The target was the TIR-like domain-containing Thoeris protein ThsB from an unclassified Rhodococcus.

Target sequence: MTKTRVFVSFDYDYDLDLKNFLIGQSKNAGSPFEISDWSIKTASPGWKEEARRRIRASDVVAVICGTNTNTASGVAYELSLAQQEGINYFLLWGRSGQTCRKPSSAKTTDQIYRWTWDNLKALIGGSR

Starting minibinder sequence: SEEEEQVKAYFKYAKENFSIETQVKRMARILKDFEFENPKAKELFKKEFEKVEKEYKREKLKR

Predicted complex (target, then binder):
Amino acid sequence: MTKTRVFVSFDYDYDLDLKNFLIGQSKNAGSPFEISDWSIKTASPGWKEEARRRIRASDVVAVICGTNTNTASGVAYELSLAQQEGINYFLLWGRSGQTCRKPSSAKTTDQIYRWTWDNLKALIGGSR
Amino acid sequence: SEEEEQVKAYFKYAKENFSIETQVKRMARILKDFEFENPKAKELFKKEFEKVEKEYKREKLKR
């Protein structure tokens, strides 16, 4: 199986529900991608080195943007790693009808995409 | 529809990985905050949430 490997970066304090929903959606038998059910607590020793290893092993990083993501330093760090390592990434609008925020390390040109299956397939399958 | 299939996949994942209390909490937030494209998918999600919520309430009454 050569499914696209996705690393999901998310605000552990506020958006764990969204990460689990994305993983659940991906378990559909027809999914062209796989997401590691892997959560790193940012307070755990060695989390930065483990995040680096996982991101390097990934084809793309999906960033879930919720209402507090701009204050989530772990997300900012993980996104900066993807940028440094040359790993493609994209940002998802996580909460309908609310102001979702980019991680502090996002570029001003980074767009937050609507969370639809068609967008997910396009971004994961062809995201550069 | 594809969205209905994804919602069903989530239900299976949630049952396998979360306590019933956690399922209720997370499903409630998703139903509130997620933008479903397909109304049938949203209705399916709402029906499953109501079923899980009832089961959780019955579990709380059994002590």
């Amino acid at each position: 199986m050569t499914k696209t490997r996705v690393f999901v970066s998310f605000d552990y304090d506020y958006d764990l529900d969204l990460k689990n929903f994305l993983i659940g959606q991906s378990k559909n038998a027809g999914s062209p991608f796989e997401i590691s059910d892997w959560s790193i607590k940012t307070a755990s020793p060695g989390w930065k080195e483990e995040a680096r290893r996982r991101i390097r092993a990934s084809d793309v990083v999906a960033v879930i943007c919720g209402t507090n993501t701009n204050t989530a330093s772990g997300v900012a760090y993980e996104l900066s790693l993807a940028q440094q390592e040359g790993i493609n990434y994209f940002l998802l609008w996580g909460r309908s009808g609310q102001t979702c925020r980019k991680p502090s390390s996002a570029k001003t040109t980074d767009q937050i995409y609507r969370w639809t299956w068609d967008n997910l397939k396009a971004l994961i399958g062809g995201s550069r | 529809s594809e969205e209905e299939e994804q919602v069903k996949a989530y239900f299976k994942y949630a049952k396998e990985n979360f306590s019933i209390e956690t399922q209720v909490k997370r499903m409630a937030r998703i139903l509130k905050d997620f933008e479903f494209e397909n109304p049938k998918a949203k209705e399916l999600f709402k029906k499953e949430f109501e079923k899980v919520e009832k089961e959780y309430k019955r579990e709380k009454l059994k002590r």

Every structure and binding outcome here came from computation, not from experiment.

## Variant 1

With Phe18→Tyr and Asp33→Pro, the binder was predicted to perform far worse than the starting design, which remained the incumbent. No reliable complex emerged. Binder Phe18 had rested against target Asn20, while binder Asp33 had made a salt bridge to target Arg95 and hydrogen bonds to Gln98 and, backbone to backbone, Ser96. Proline lacks both the charge and the amide hydrogen, and may have distorted the end of helix 2.

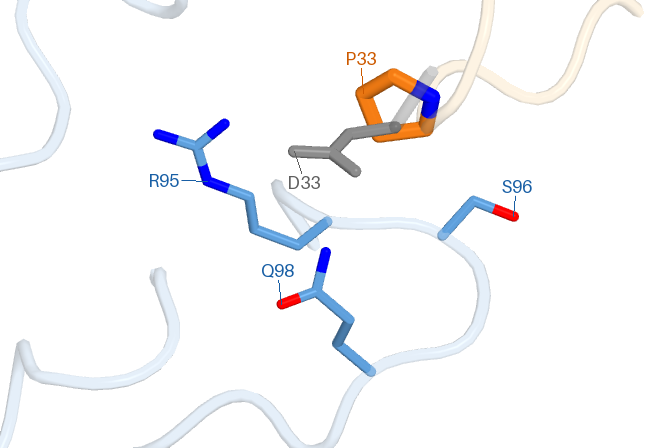
Asp33→Pro near target Arg95, Ser96 and Gln98, with the old side chain gray, the new one orange and target residues blue. These views use one predicted model apiece and draw its polar contacts as dashes; the text goes by what most predictions agree on, which may be fewer bonds.

## Variant 2

The computed effect of Gln6→Asn, Asp33→Thr and Glu35→Asp was favorable, and this variant became the incumbent. Binder Asn6 still lay against target Gln25 and Trp117, but its hydrogen bond moved from Gln25 to Asn28. Binder Thr33 traded the salt bridge with target Arg95 for a hydrogen bond, losing Gln98 but keeping the Ser96 backbone link. Binder position 35, previously marginal, now met target Ser96 and formed a salt bridge with Arg114. Shorter polar side chains may have fitted more closely, though none was tested alone.

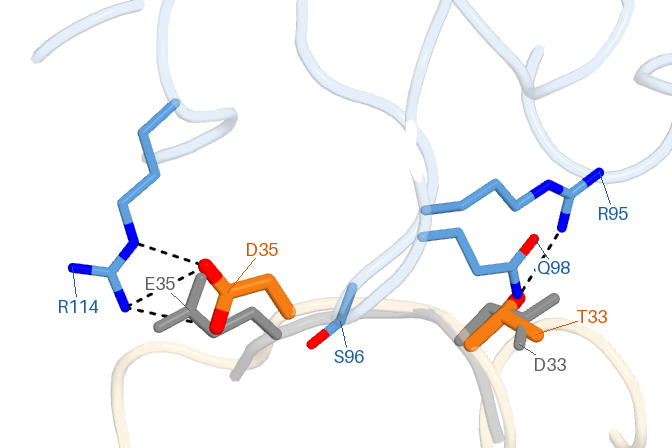
Asp33→Thr and Glu35→Asp beside target Arg95, Ser96, Gln98 and Arg114.

## Variant 3

Under Glu5→Trp and Phe34→Met, the modelled interaction was disfavored, and both were dropped. Binder position 5 only grazed target Asn28, before and after. Binder Met34 kept the contacts with target Phe21 and Trp115 and reached Leu18, but binder Asp35 no longer rested on target Ser96. A flexible chain may have suited those aromatic neighbors less than a flat ring.

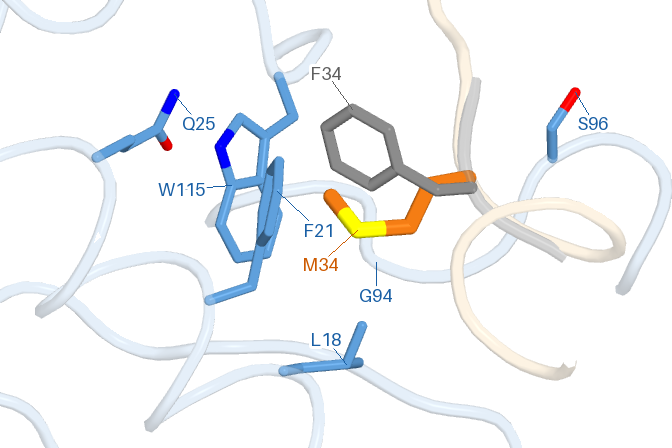
Phe34→Met among target residues including Leu18, Phe21 and Trp115.

## Variant 4

After Arg26→Lys and Arg29→Gln, predicted affinity was lower, so the incumbent stayed. Binder Lys26 touched target Asp17 but no longer Leu16. Binder Gln29 also touched target Asp17, but lost the arginine's salt bridge to it and the hydrogen bond to the Tyr14 backbone. These losses apparently outweighed any relief from removing a positive charge near target Arg95.

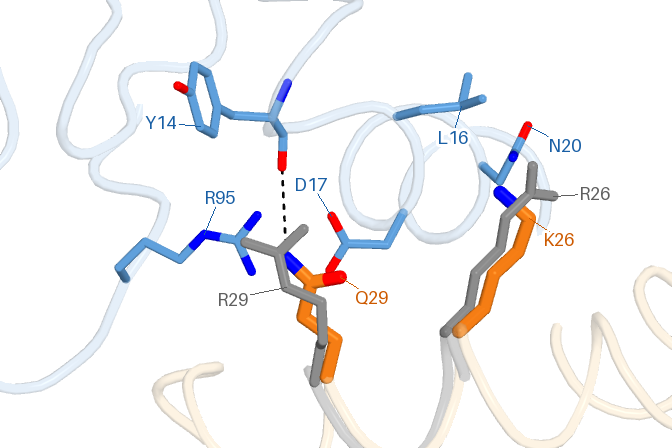
Arg26→Lys and Arg29→Gln near target Tyr14, Leu16, Asp17 and Arg95.

## Variant 5

Glu2→Lys with Glu5→Phe was a strongly affinity-reducing change in the prediction and was discarded. No dependable binding geometry was found. Binder Glu2 had lain against target Trp117 and paired with Lys121, though it was also near acidic Asp118. A lysine facing target Lys121 could have been repelled, but the new hydrophobic ring at binder position 5 may also have mattered.

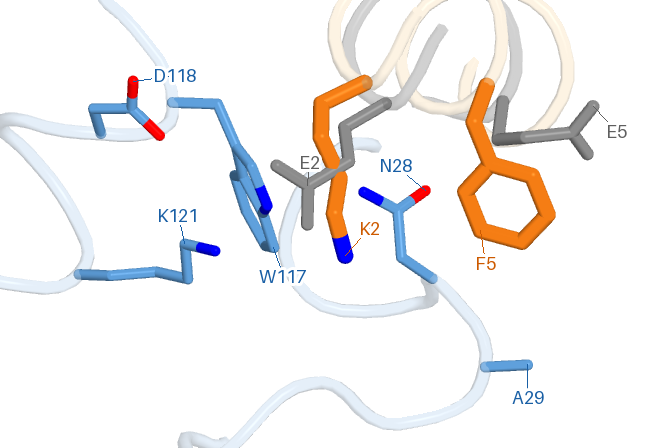
Glu2→Lys and Glu5→Phe near target Asn28, Trp117, Asp118 and Lys121.

## Variant 6

The form carrying Val7→Tyr and Phe34→Leu was predicted to perform far worse than the incumbent and was not kept. Binder Tyr7 packed against target Phe21, which valine had only brushed, and binder Leu34 still met target Phe21 and Trp115. Elsewhere, binder Tyr10 lost target Asn20, binder Arg26 lost target Leu16, and binder Glu37 approached the like-charged target Asp118. Repacking around Phe21 may have shifted the whole binder.

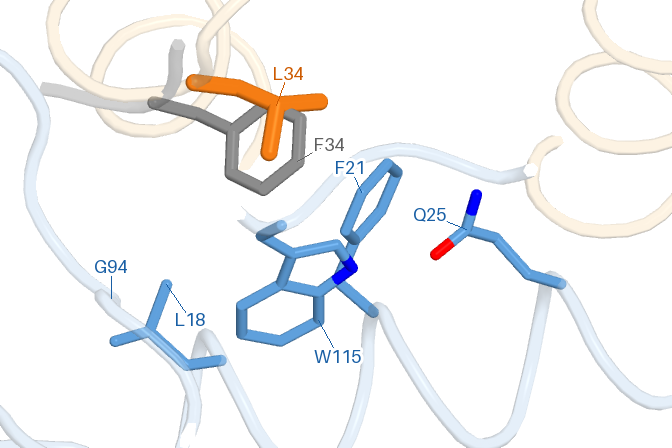
Phe34→Leu among target residues including Leu18, Phe21 and Trp115.

## Variant 7

The computed effect of Tyr10→Lys and Phe18→Ile was strongly unfavorable, leaving the incumbent in place. The variant had no trustworthy docked structure. Binder Tyr10 had covered target Asn20, Phe21 and Gly24, with binder Phe18 also against Asn20. Glycine leaves a flat patch on a helix, which a ring probably covered better than a charged chain could.

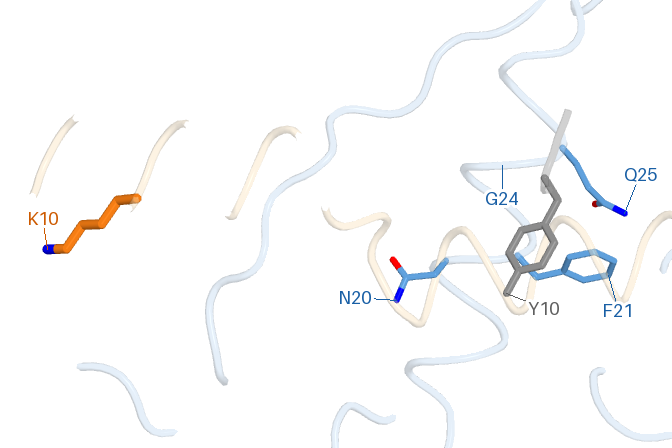
Tyr10→Lys laid onto the incumbent's pose, by target Asn20, Phe21, Gly24 and Gln25.

## Variant 8

Under Phe34→Tyr and Asp35→Glu, the modelled interaction was heavily disfavored, and neither was retained. Binder Tyr34 kept its aromatic neighbors and added a hydrogen bond to target Gln25. Binder Glu35 kept the salt bridge to target Arg114 but left Ser96. Binder Thr33 lost its hydrogen bond to target Arg95, and the more distant changes of variant 6 recurred. The enlarged loop residues may have displaced the binder.

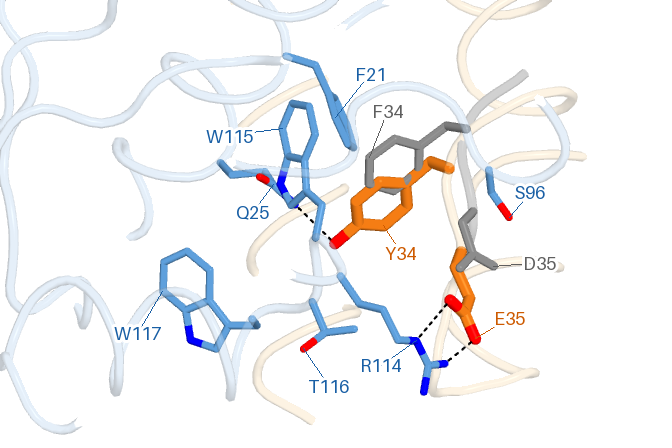
Phe34→Tyr and Asp35→Glu near target Phe21, Gln25, Ser96, Arg114 and Trp115.

## Variant 9

After Glu2→His and Glu5→Asn, predicted affinity was about the same, and the incumbent stood. Binder His2 stayed against target Trp117, shedding both the attraction to Lys121 and the repulsion from Asp118, which may have cancelled. Binder Asn5 remained peripheral, and binder Glu37 gained a hydrogen bond to the target Trp117 backbone.

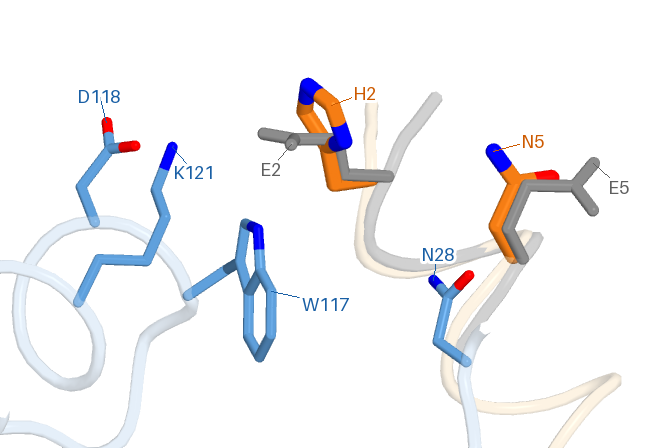
Glu2→His and Glu5→Asn beside target Asn28, Trp117, Asp118 and Lys121.

## Variant 10

Tyr13→Arg with Thr33→Leu sharply reduced computed affinity and was rejected. The complex could not be modelled with confidence. Binder Tyr13 had spanned target Asn20, Ile23, Gly24 and Lys27 and hydrogen-bonded to target Asp37. Arginine would replace that ring with a positive charge near Lys27, while the side chain of binder Leu33 could not hydrogen-bond to target Arg95. Either might have been responsible.

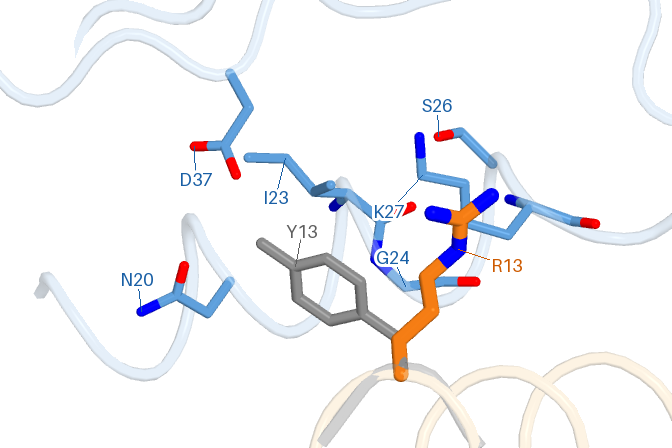
Tyr13→Arg laid onto the incumbent's pose, near target Asn20, Ile23, Gly24, Lys27 and Asp37.

## Variant 11

With Ala9→Lys and Phe36→Leu, the binder was expected to perform far worse than the incumbent, which was kept. No convincing pose was obtained. Binder Ala9 had sat against target Lys27 and Asn28, where a long, positive side chain could both crowd and repel. Binder Phe36 had only skimmed target Phe21 and Arg114, but may have supported its own loop.

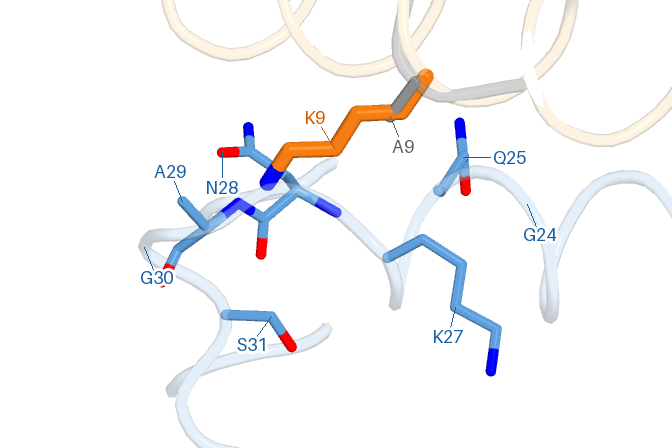
Ala9→Lys laid onto the incumbent's pose, by target residues including Lys27 and Asn28.

## Variant 12

The predicted effect of Arg26→His and Lys47→Arg was favorable, making this the new incumbent. Binder His26 preserved the packing against target Leu16 and Asp17 and added a hydrogen bond to Asn20, while binder Ile30 gained contact with target Asp17. Binder position 47, in helix 3, made no stable target contact in either form. The compact polar ring was therefore the likelier contributor, though it was not isolated.

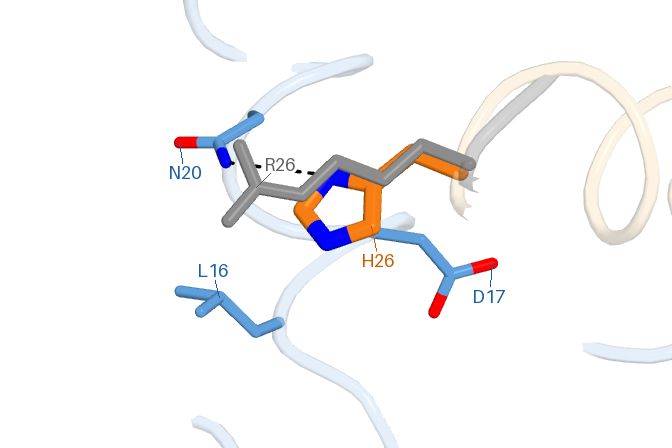
Arg26→His beside target Leu16, Asp17 and Asn20.

## Variant 13

Under Glu5→Lys and Asn38→Ser, the modelled interaction was essentially unaffected, and neither was adopted. Binder position 5 still only skirted target Asn28, and binder position 38 stayed off the interface. Binder Glu2 lost its charge interactions with target Asp118 and Lys121, and binder Glu37 bonded to the target Trp117 backbone. As in variant 9, the Lys121 salt bridge seemed dispensable.

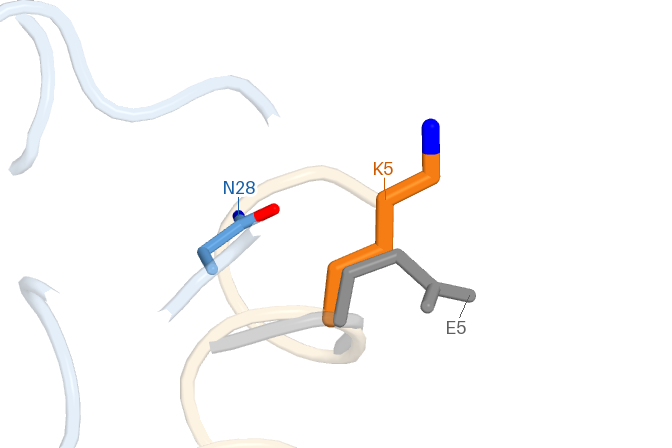
Glu5→Lys next to target Asn28.

## Variant 14

After Ile20→Leu and Ile30→Asn, predicted affinity was higher, and the variant took over as incumbent. Binder position 20 had no lasting target contact with either residue. Binder Asn30 stayed against target Phe21 but left Asp17, and binder Asp35 gained packing with target Arg114. A polar residue may have suited this spot near an acid better, but the contacts did not clearly explain the gain.

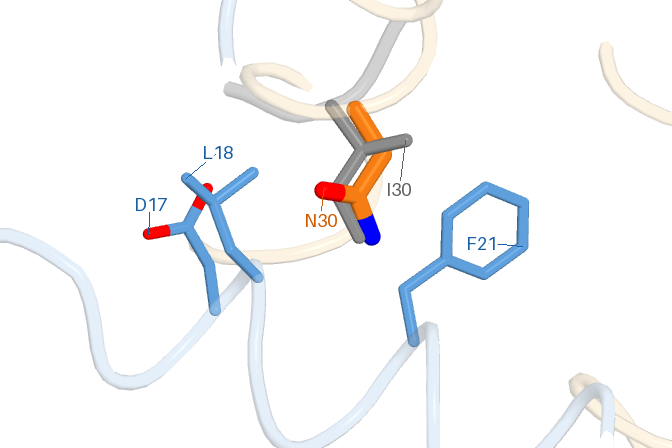
Ile30→Asn near target Asp17, Leu18 and Phe21.

## Variant 15

Asn30→Ile with Glu37→Leu was computed to be an affinity-reducing change and was set aside. Binder Ile30 regained target Asp17, while binder Leu37 lost the glutamate's contact with target Thr116. The salt bridges from binder Arg29 to target Asp17 and from binder Asp35 to target Arg114 both disappeared. New contacts with target Trp93, Arg95 and Ser96 apparently did not compensate. The result fitted a preference for Asn30 without isolating it.

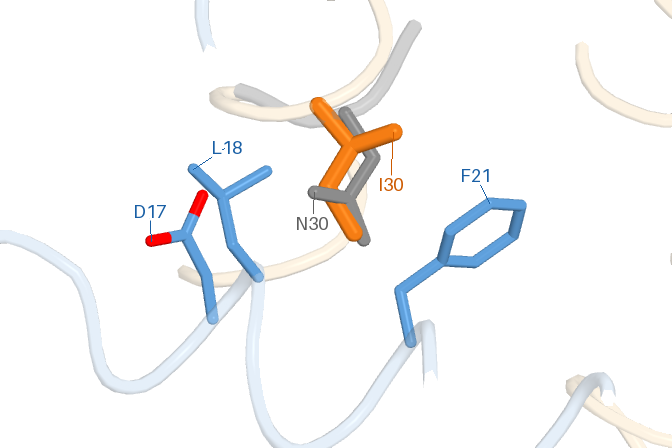
Asn30→Ile near target Asp17, Leu18 and Phe21.

## Variant 16

The form with Tyr10→Arg, Thr33→Ile and Glu37→Ser was predicted to perform far worse than the incumbent and was dropped. Binder Arg10 kept target Phe21 and Gly24 but lost Asn20. Binder Ile33 reached target Leu18 and held the Ser96 backbone link, but lacked the hydroxyl that had bonded to Arg95. Binder Ser37 hardly reached target Thr116. Losing the ring and the hydroxyl probably mattered, echoing variants 7 and 10.

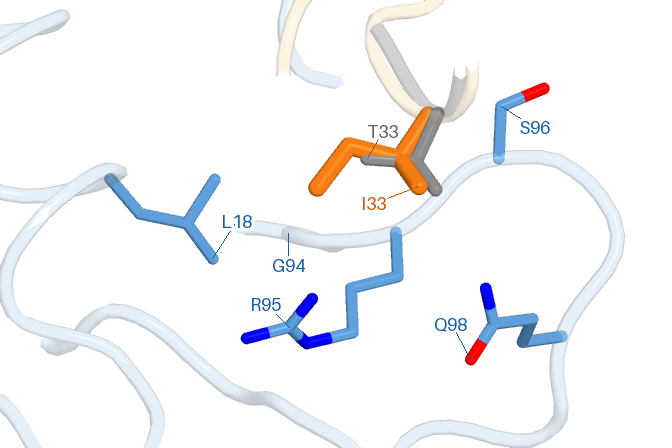
Thr33→Ile among target residues including Leu18, Arg95 and Ser96.

## What the target wanted

The best design was variant 14, carrying Gln6→Asn, Ile20→Leu, Arg26→His, Ile30→Asn, Asp33→Thr, Glu35→Asp and Lys47→Arg. It had a confidently modelled interface and was predicted to bind far better than the starting design.

Final sequence: SEEEENVKAYFKYAKENFSLETQVKHMARNLKTFDFENPKAKELFKREFEKVEKEYKREKLKR

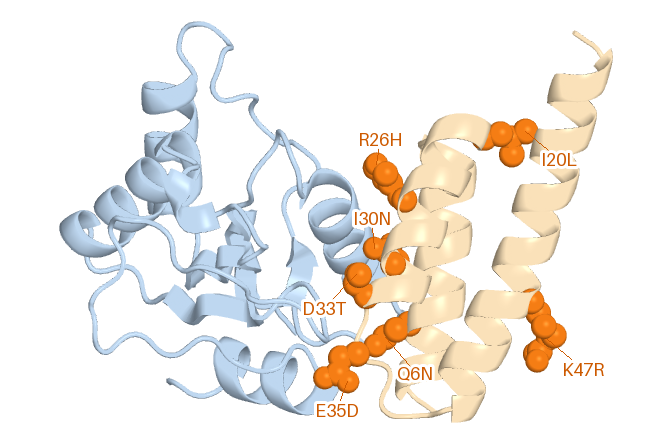
The final complex, with the target pale blue, the binder pale orange and side chains that differ from the start as orange spheres.

Because substitutions were always combined, preferences at single positions remained inferences. The predictions favored an aromatic center, with binder Tyr10, Tyr13 and Phe18 along the target helix from Asn20 to Lys27, and binder Phe34 against target Phe21 and Trp115. Beside it, they favored keeping binder position 9 as small as alanine.

Around that center, they favored well-placed polar side chains, mostly compact ones. These were binder Asn6 for target Asn28, His26 for target Asn20, Asn30 beside target Phe21, Thr33 for target Arg95 and Ser96, and Glu37 against target Thr116. The best design also paired binder Arg29 with target Asp17 and binder Asp35 with target Arg114.

The predictions disfavored variants that put long positive side chains at binder positions 2, 9, 10 or 13, aromatics at 5 or 7, or proline or aliphatic residues at 33. Every variant replacing Phe18 or Phe34 also fared worse, even when the change was conservative. Polar substitutions at binder positions 5 and 38, and histidine at 2, appeared to be tolerated.